Researcher: The target is the general stress protein FMN-binding split barrel domain-containing protein, possibly just one domain of it.

Target sequence: MTDHNHQFWSRLDDINSGMLGVTQDSRLVPMSHYTDRKVGVLWFITAKDTDLARSVASGPQDAMHVVSDGGQGLYARIHGTLSLSDNRAKLDELWNAVASSWFEDGKQDPDVQLLRLDLTEAEVWATGGSMAFLYQIAKSKITGDKPDMGDHYSLTF

Starting binder: QRRLSSALRRRFRRQFRRAHRRFLRKLRRINNSGGSAAERRRERRKLFRAFFKIRVFFMQLLN

The two are predicted to dock like this:
Amino acid sequence: MTDHNHQFWSRLDDINSGMLGVTQDSRLVPMSHYTDRKVGVLWFITAKDTDLARSVASGPQDAMHVVSDGGQGLYARIHGTLSLSDNRAKLDELWNAVASSWFEDGKQDPDVQLLRLDLTEAEVWATGGSMAFLYQIAKSKITGDKPDMGDHYSLTF
Amino acid sequence: QRRLSSALRRRFRRQFRRAHRRFLRKLRRINNSGGSAAERRRERRKLFRAFFKIRVFFMQLLN
């Protein structure tokens, strides 16, 4: 039996980025997400003076993050509430994991802004990855069995 | 994003160039490390994964 919650978080963690935006705005922008399954959150790092950061500056907004990754076999519309975060410890954690040894003195850049997406629901299509798909095609050609079409499900958080 | 000032864009561009040089240095350290080939491959994947997220950060701010 497939644990859909585990499948979603595990594959999402292996995906580099998606397209993020607040739902009142039709514009989505590329953003790398950082998963935090324990809290049920995606974190994002951007700059303070962007349209996206400004859209949530006066309070949380409904938002969507879309991922589409054939290599990992995950396509998802991810809904939640997007807000600014002043959690310096989390920003340092994410920044250190990714960037601190590559920037001057390991200090946070004062123009960098952490965003927090508290997940509410997701619509998910999960398939095998590219190699699993190629195997299914070869197997189907030899055996005549129908290929596995993957899973389609919804999550609530 | 069309709202960043020229000064801020220049500063972020400099930061990206520094990050890229440090990425190359870290990659060289992994390639020259004593561990097994499998350990080096794992460390390289972690390094690339982290750096690619940094590229997205700068791409969305500088384009």

Modeller: Every structure and every effect on binding described here comes from computation, not from experiment.

Researcher: The first mutant has R11K and Q15I, in the binder's first helix. R11 forms salt bridges with target D109 and D111, while Q15 touches target F103 and hydrogen-bonds to D109. What happens?

Modeller: It ranks about the same, so the starting design remains the current lead. K11 keeps the salt bridges, and I15 trades glutamine's contacts for one with target W102. Preserving the positive charge probably helps make the pair tolerable.

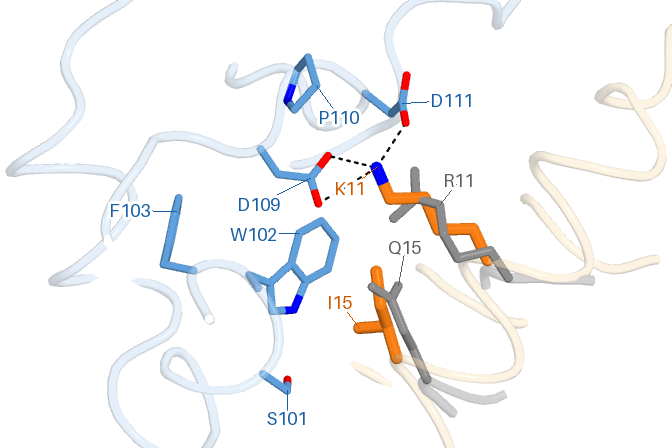
R11K and Q15I near target W102, F103, D109 and D111, with old side chains gray, new ones orange and target residues blue. These views use one predicted model apiece and draw its polar contacts as dashes; a bond that most other predictions lack is treated as absent in the text.

Researcher: What about F51Y with V56A, in the second helix? F51 rests against target W102, and V56 against target S17, M31 and S32.

Modeller: The mutant ranks far worse. It has no reliably predicted placement, so its contacts cannot be read. Either an added hydroxyl beside the tryptophan or the smaller alanine could be responsible.

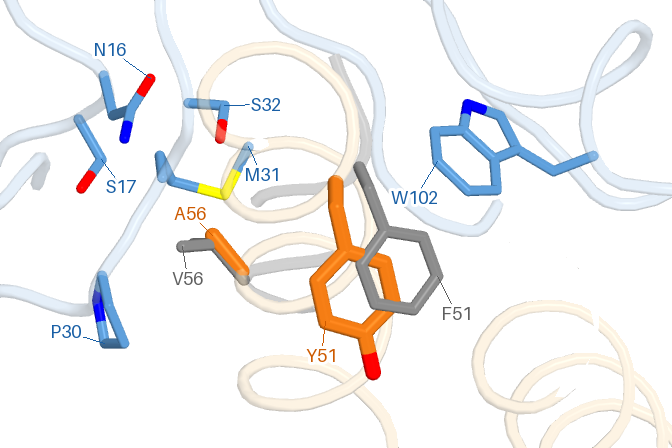
V56A and F51Y with target S17, M31, S32 and W102.

Researcher: Next come R18Q and A50I, one in each helix. R18 only grazes target W102, and A50 sits against it.

Modeller: The modelled interface improves, and this becomes the current lead. Q18 meets target E104, while I50 offers W102 a larger nonpolar surface. Both are plausible gains, but their shares cannot be separated.

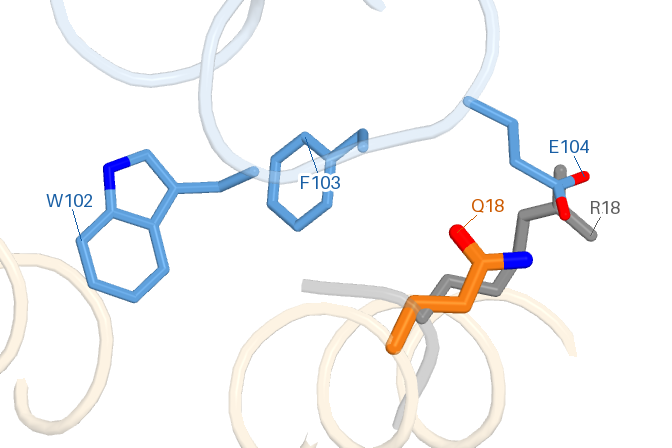
R18Q beside target W102, F103 and E104.

Researcher: And Q15M with K53Y? Q15 still contacts target F103 and D109. K53, in the second helix, hydrogen-bonds to the backbone of target N16 and H33 and touches S32 and Y34.

Modeller: That ranks lower. M15 lies against target F103 and P110, and Y53 against N16, S32, Y34 and V98, but neither keeps its predecessor's hydrogen bonds. Binder R11 also loses its salt bridge to D109. Added packing seems a poor exchange for those polar links.

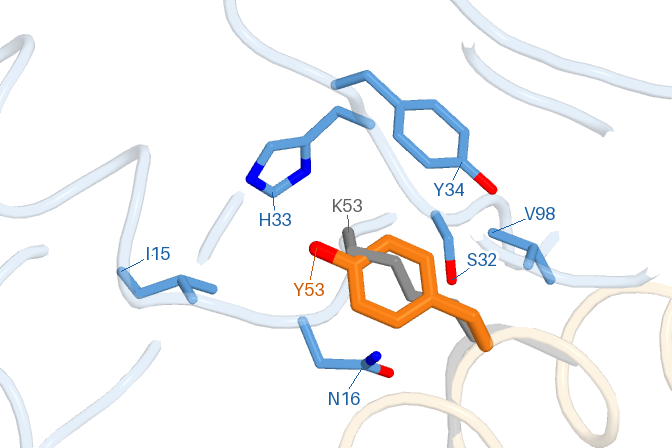
K53Y among target N16, S32, H33, Y34 and V98.

Researcher: L4K comes alone. L4, in the binder's opening loop, lies against target A47 and D49.

Modeller: The modelled interface deteriorates. Lysine might seem a natural partner for an aspartate, but K4 merely brushes D49 and leaves A47. It apparently gives up leucine's packing without earning a salt bridge.

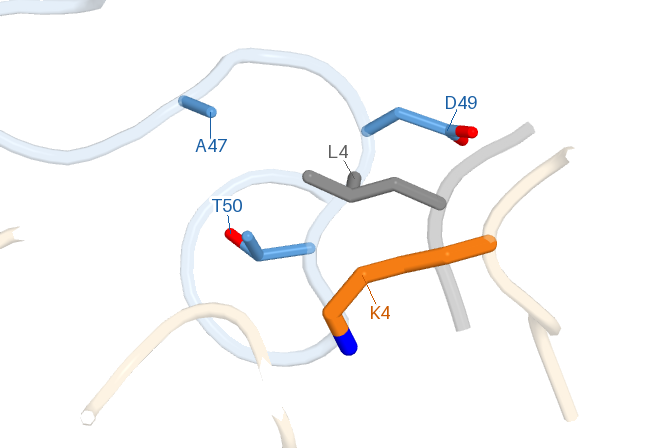
L4K near target A47, D49 and T50.

Researcher: How about Q15S and F57G? Q15 has its contacts with target F103 and D109, and F57, in the second helix, nestles against target I45, T46 and W95.

Modeller: This pair ranks worse. S15 keeps F103 but loses the hydrogen bond, and G57 makes no lasting contact. Glycine leaves a hydrophobic patch uncovered and tends to weaken helices, though the serine may contribute too.

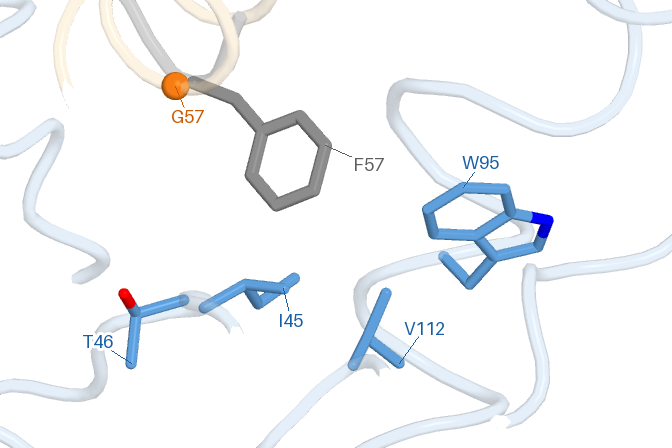
F57G with target I45, T46, W95 and V112.

Researcher: Now R2Y and F23E. In the loop, R2 hydrogen-bonds through its backbone to target D51 and sits near the like-charged target R54. F23, in the first helix, touches target W102.

Modeller: The mutant ranks lower. Y2 keeps the backbone bond and leans on D51 and R54, while E23 still touches W102. A carboxylate against that ring may cost more than easing the repulsion gains, although neither edit appears alone.

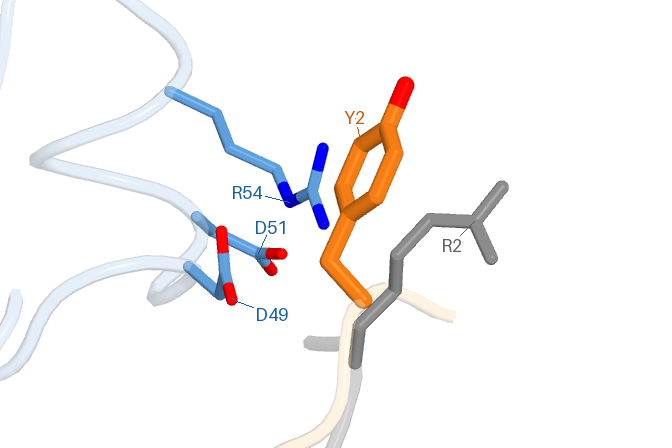
R2Y near target D49, D51 and R54.

Researcher: What do L4F and K53N do? L4 contacts target A47 and D49, and K53 bonds to the backbone of target N16 and H33.

Modeller: The modelled interface deteriorates sharply. F4 only skims target A47, K48 and T50, and binder L8 loses target D111. N53 hydrogen-bonds to target S32 but seems too short for lysine's backbone partners. Both sites may be paying a price.

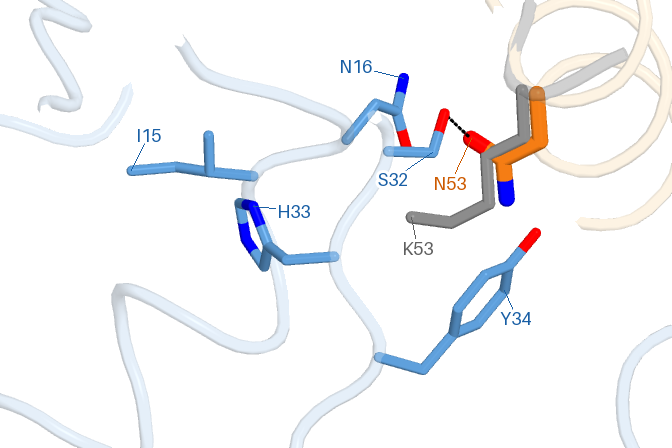
K53N with target N16, S32, H33 and Y34.

Researcher: Take F51L with L61Y. F51 lies on target W102, and L61, near the end of the second helix, on target A47.

Modeller: Together they rank worse. Each new residue keeps the same partner, but binder K26 loses W102 and binder Q60 loses target M31. The altered sizes may disturb the neighbours' fit, though the contacts don't single out either edit.

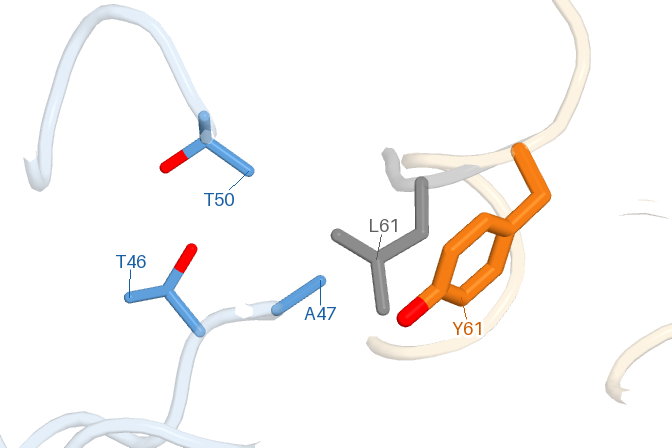
L61Y beside target T46, A47 and T50.

Researcher: And R2S with Q60H? R2 has its backbone bond to target D51. Q60, in the second helix, touches target M31 and hydrogen-bonds to target T46.

Modeller: The ranking is essentially unchanged, and the current lead stays. S2 has only a glancing contact with target T50. H60 preserves the T46 bond and touches target V29, M31 and L52, so histidine seems able to do glutamine's job.

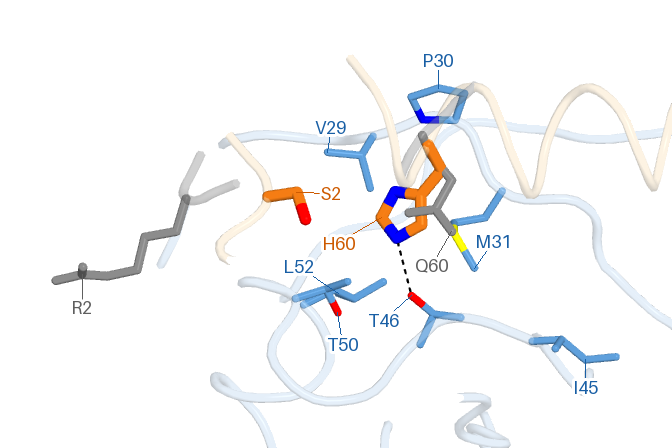
Q60H and R2S with target V29, M31, T46, T50 and L52.

Researcher: F12Y adds just a hydroxyl in the first helix, where F12 touches target A47. How does it fare?

Modeller: It ranks higher and is carried forward. Y12 hydrogen-bonds to target D109. Binder Q15 now bonds to the backbone of target E104 and D105, and binder A19 makes a backbone-to-backbone bond with target W102. The hydroxyl may settle the helix more closely along this target loop.

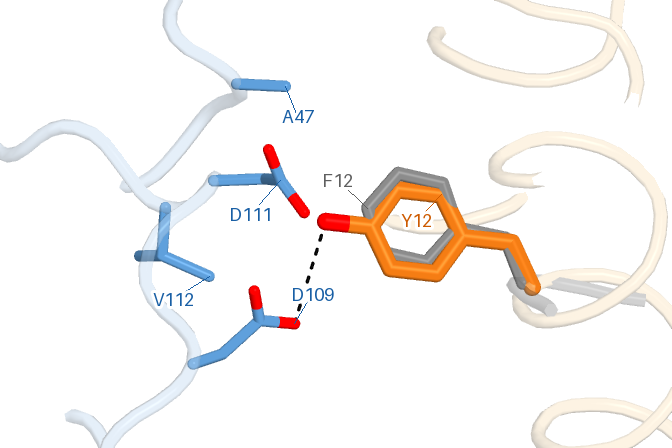
F12Y near target A47, D109, D111 and V112.

Researcher: Then R3K and Q15L. R3, in the loop, sits against the like-charged target R54. Q15 touches target F103 and bonds to the backbone of E104 and D105.

Modeller: That mutant ranks far lower. K3 has no persistent contact, and L15 keeps only F103. The bond from binder A19 to target W102 goes, as does the salt bridge from binder R11 to target D111. Isoleucine at 15 is tolerated in an earlier mutant, but glutamine now has backbone bonds to lose. R3K may also matter.

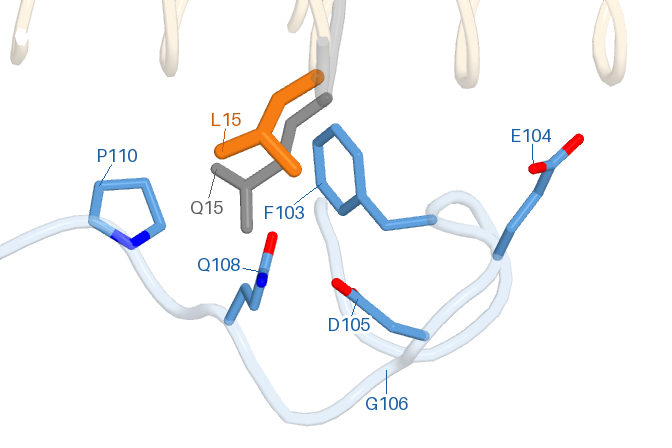
Q15L with target F103, E104 and D105.

Researcher: What about L4M and A19V? L4 touches target D49. A19, in the first helix, lies against target W102 and shares a backbone bond with it.

Modeller: The modelled interface deteriorates greatly. M4 finds no stable partner. V19 touches target W102 and F103 but loses the backbone bond, and binder Q15 loses its bonds too. Valine may hold the helix off the loop, though its effect is mixed with methionine's.

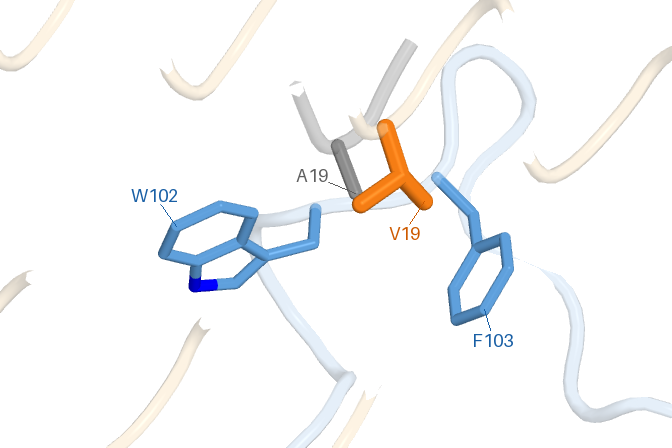
A19V beside target W102 and F103.

Researcher: F57M is a single edit, replacing the ring that meets target I45, T46 and W95.

Modeller: It ranks far worse. M57 retains I45 and W95 but not T46, and in the other helix, Q15 and A19 lose their bonds to the target backbone. Being hydrophobic is apparently not enough here. The flat, rigid ring may position the whole binder.

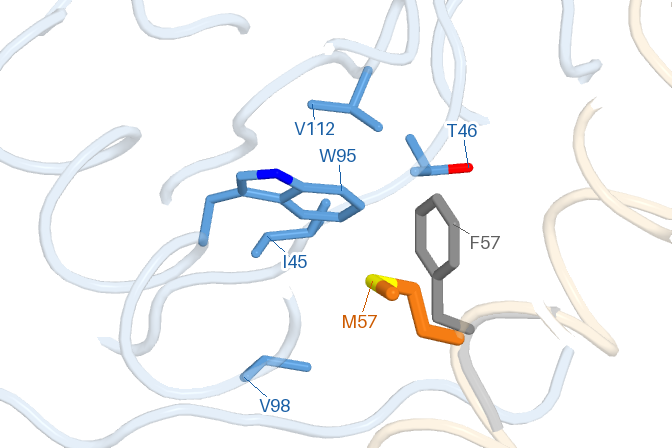
F57M among target I45, T46, W95, V98 and V112.

Researcher: And Q18Y? Q18 now touches target F103 and E104 and hydrogen-bonds to the E104 backbone.

Modeller: The mutant ranks lower. Y18 spreads over target W102, F103 and E104 without that bond, and the backbone links made by binder Q15 and A19 vanish too. The bulky ring probably disrupts a polar network that the smaller amide fits into.

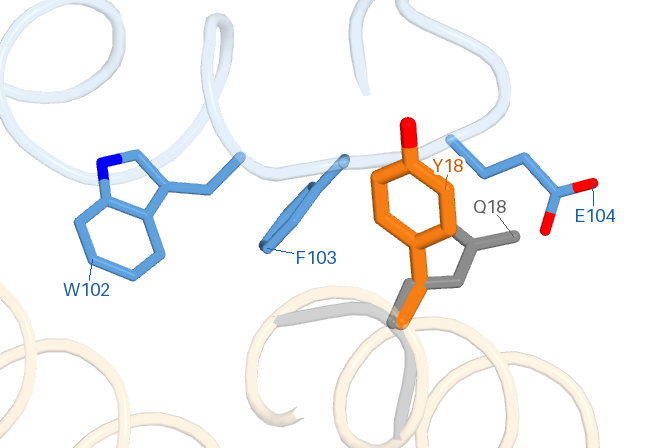
Q18Y with target W102, F103 and E104.

Researcher: R3K and L4H are both in the opening loop, where R3 touches target R54 and L4 touches target D49.

Modeller: They rank much worse. K3 holds no contact and H4 hardly reaches D49. Further along, binder L8 loses target D111, Y12 its bond to target D109, and Q15 its bond to target E104. Loosening the loop may unsettle the adjoining helix.

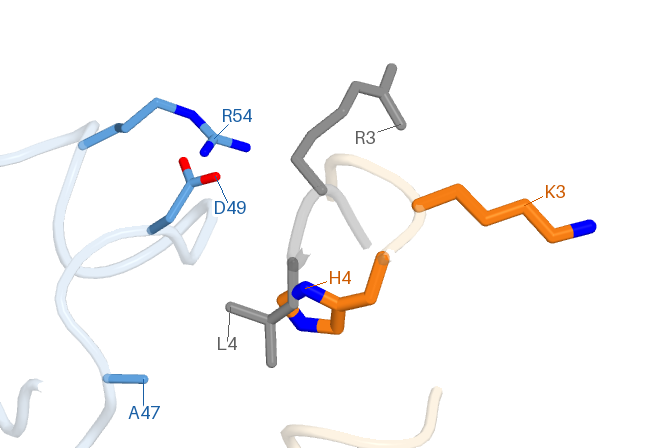
L4H and R3K near target A47, D49 and R54.

Researcher: Consider Q1G, R2N and L8R. Q1 hydrogen-bonds to target R27, R2 now has no consistent partner, and L8, in the first helix, touches target D111.

Modeller: The modelled interface improves, giving a new current lead. G1 grazes target D51, while N2 touches target T50 and bonds to the D51 backbone. R8 forms salt bridges with target D49 and D111 and bonds to the backbone of target K48. Arginine suits that acidic patch, but the gain belongs to the edits as a group.

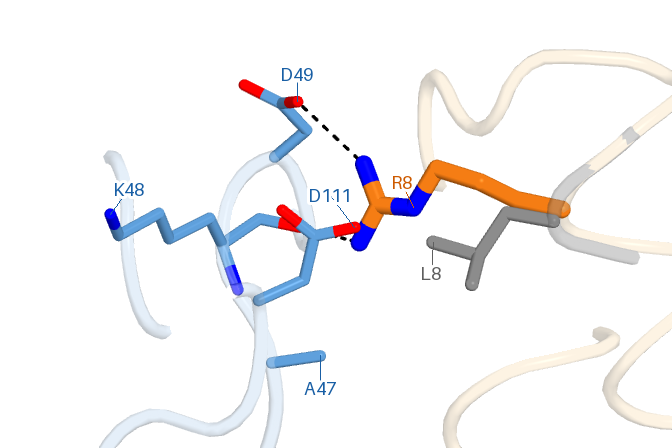
L8R among target A47, K48, D49 and D111.

Researcher: What of F23L and L61V? F23 rests on target W102, and L61 on target A47.

Modeller: This ranks better, and both edits are kept. L23 stays on W102, while V61 fits against target T46, A47 and T50. Binder R22 and K26 gain bonds to the backbone of target S100 and S101, respectively. Smaller nonpolar side chains may allow a closer fit, at one site or both.

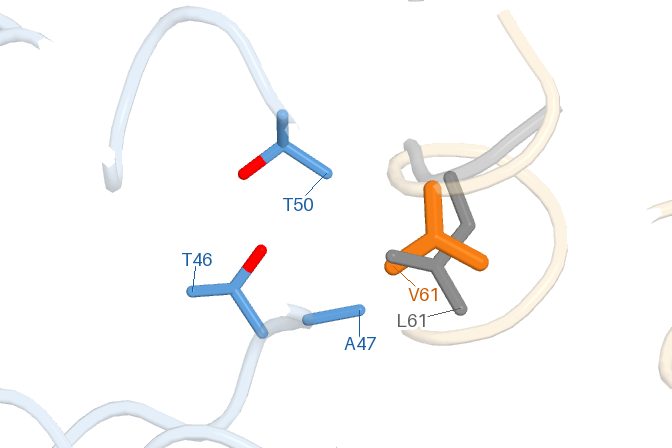
L61V beside target T46, A47 and T50.

Researcher: And L47R with V61T? Binder L47, in the second helix, touches target W102, and V61 touches target T46, A47 and T50.

Modeller: The mutant ranks far lower. R47 makes no sustained contact, T61 scarcely meets A47, and binder Q15 and Q18 lose their bonds to the target backbone. Both edits put polar groups where nonpolar packing was, so either could explain the drop.

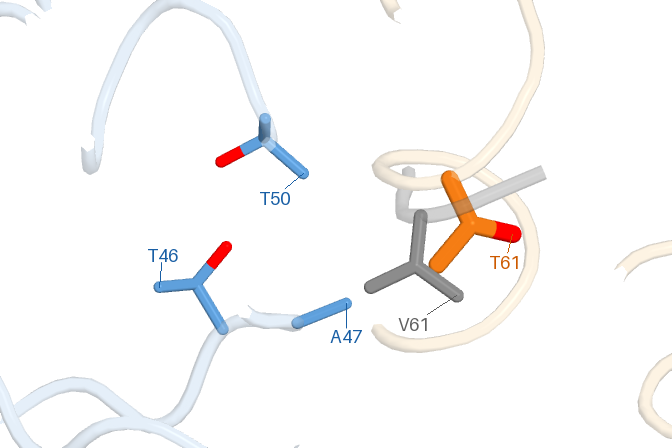
V61T with target T46, A47 and T50.

Researcher: Which design is best overall?

Modeller: The current lead, carrying Q1G, R2N, L8R, F12Y, R18Q, F23L, A50I and L61V. It ranks far better than the start, and its interface is predicted with confidence.

Final binder: GNRLSSARRRRYRRQFRQAHRRLLRKLRRINNSGGSAAERRRERRKLFRIFFKIRVFFMQVLN

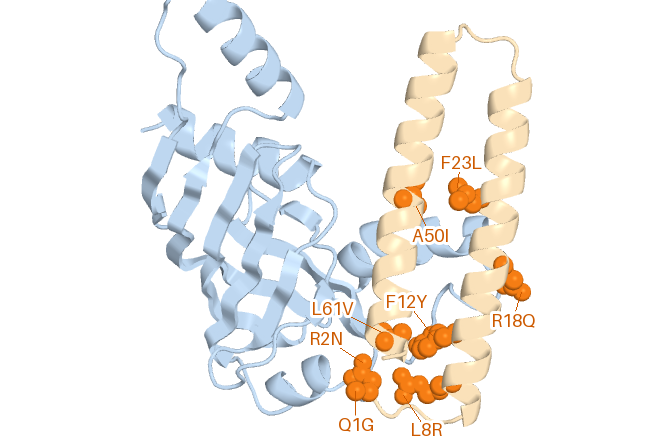
The whole final complex, with the target pale blue, the binder pale orange and side chains that differ from the start as orange spheres.

Researcher: So what does this target want from a binder?

Modeller: The predictions favor a nonpolar cradle for target W102 and F103, built from binder A19, L23, L47, I50, F51, I54 and F58. They also favor phenylalanine at binder 57, against target I45, T46 and W95, with compact valines at 56 and 61.

Around that core, positive side chains at binder 8 and 11 suit target D49, D109 and D111, and binder R49 pairs with target D14. Exposed target backbone is met by glutamines at binder 15 and 18, arginine at 22, and lysines at 26 and 53. Binder 60 accepts glutamine or histidine, each bonding to target T46. Tyrosine is favored over phenylalanine at binder 12, although its bond to D109 is not among the final design's contacts.

The clearest things to avoid, from single edits, are methionine at binder 57, tyrosine at 18 and lysine at 4. Combined edits also caution against charge beside W102, more bulk at 19, and replacing R3, L4 or K53. Extra packing that costs hydrogen bonds to the target's backbone is generally predicted to weaken binding.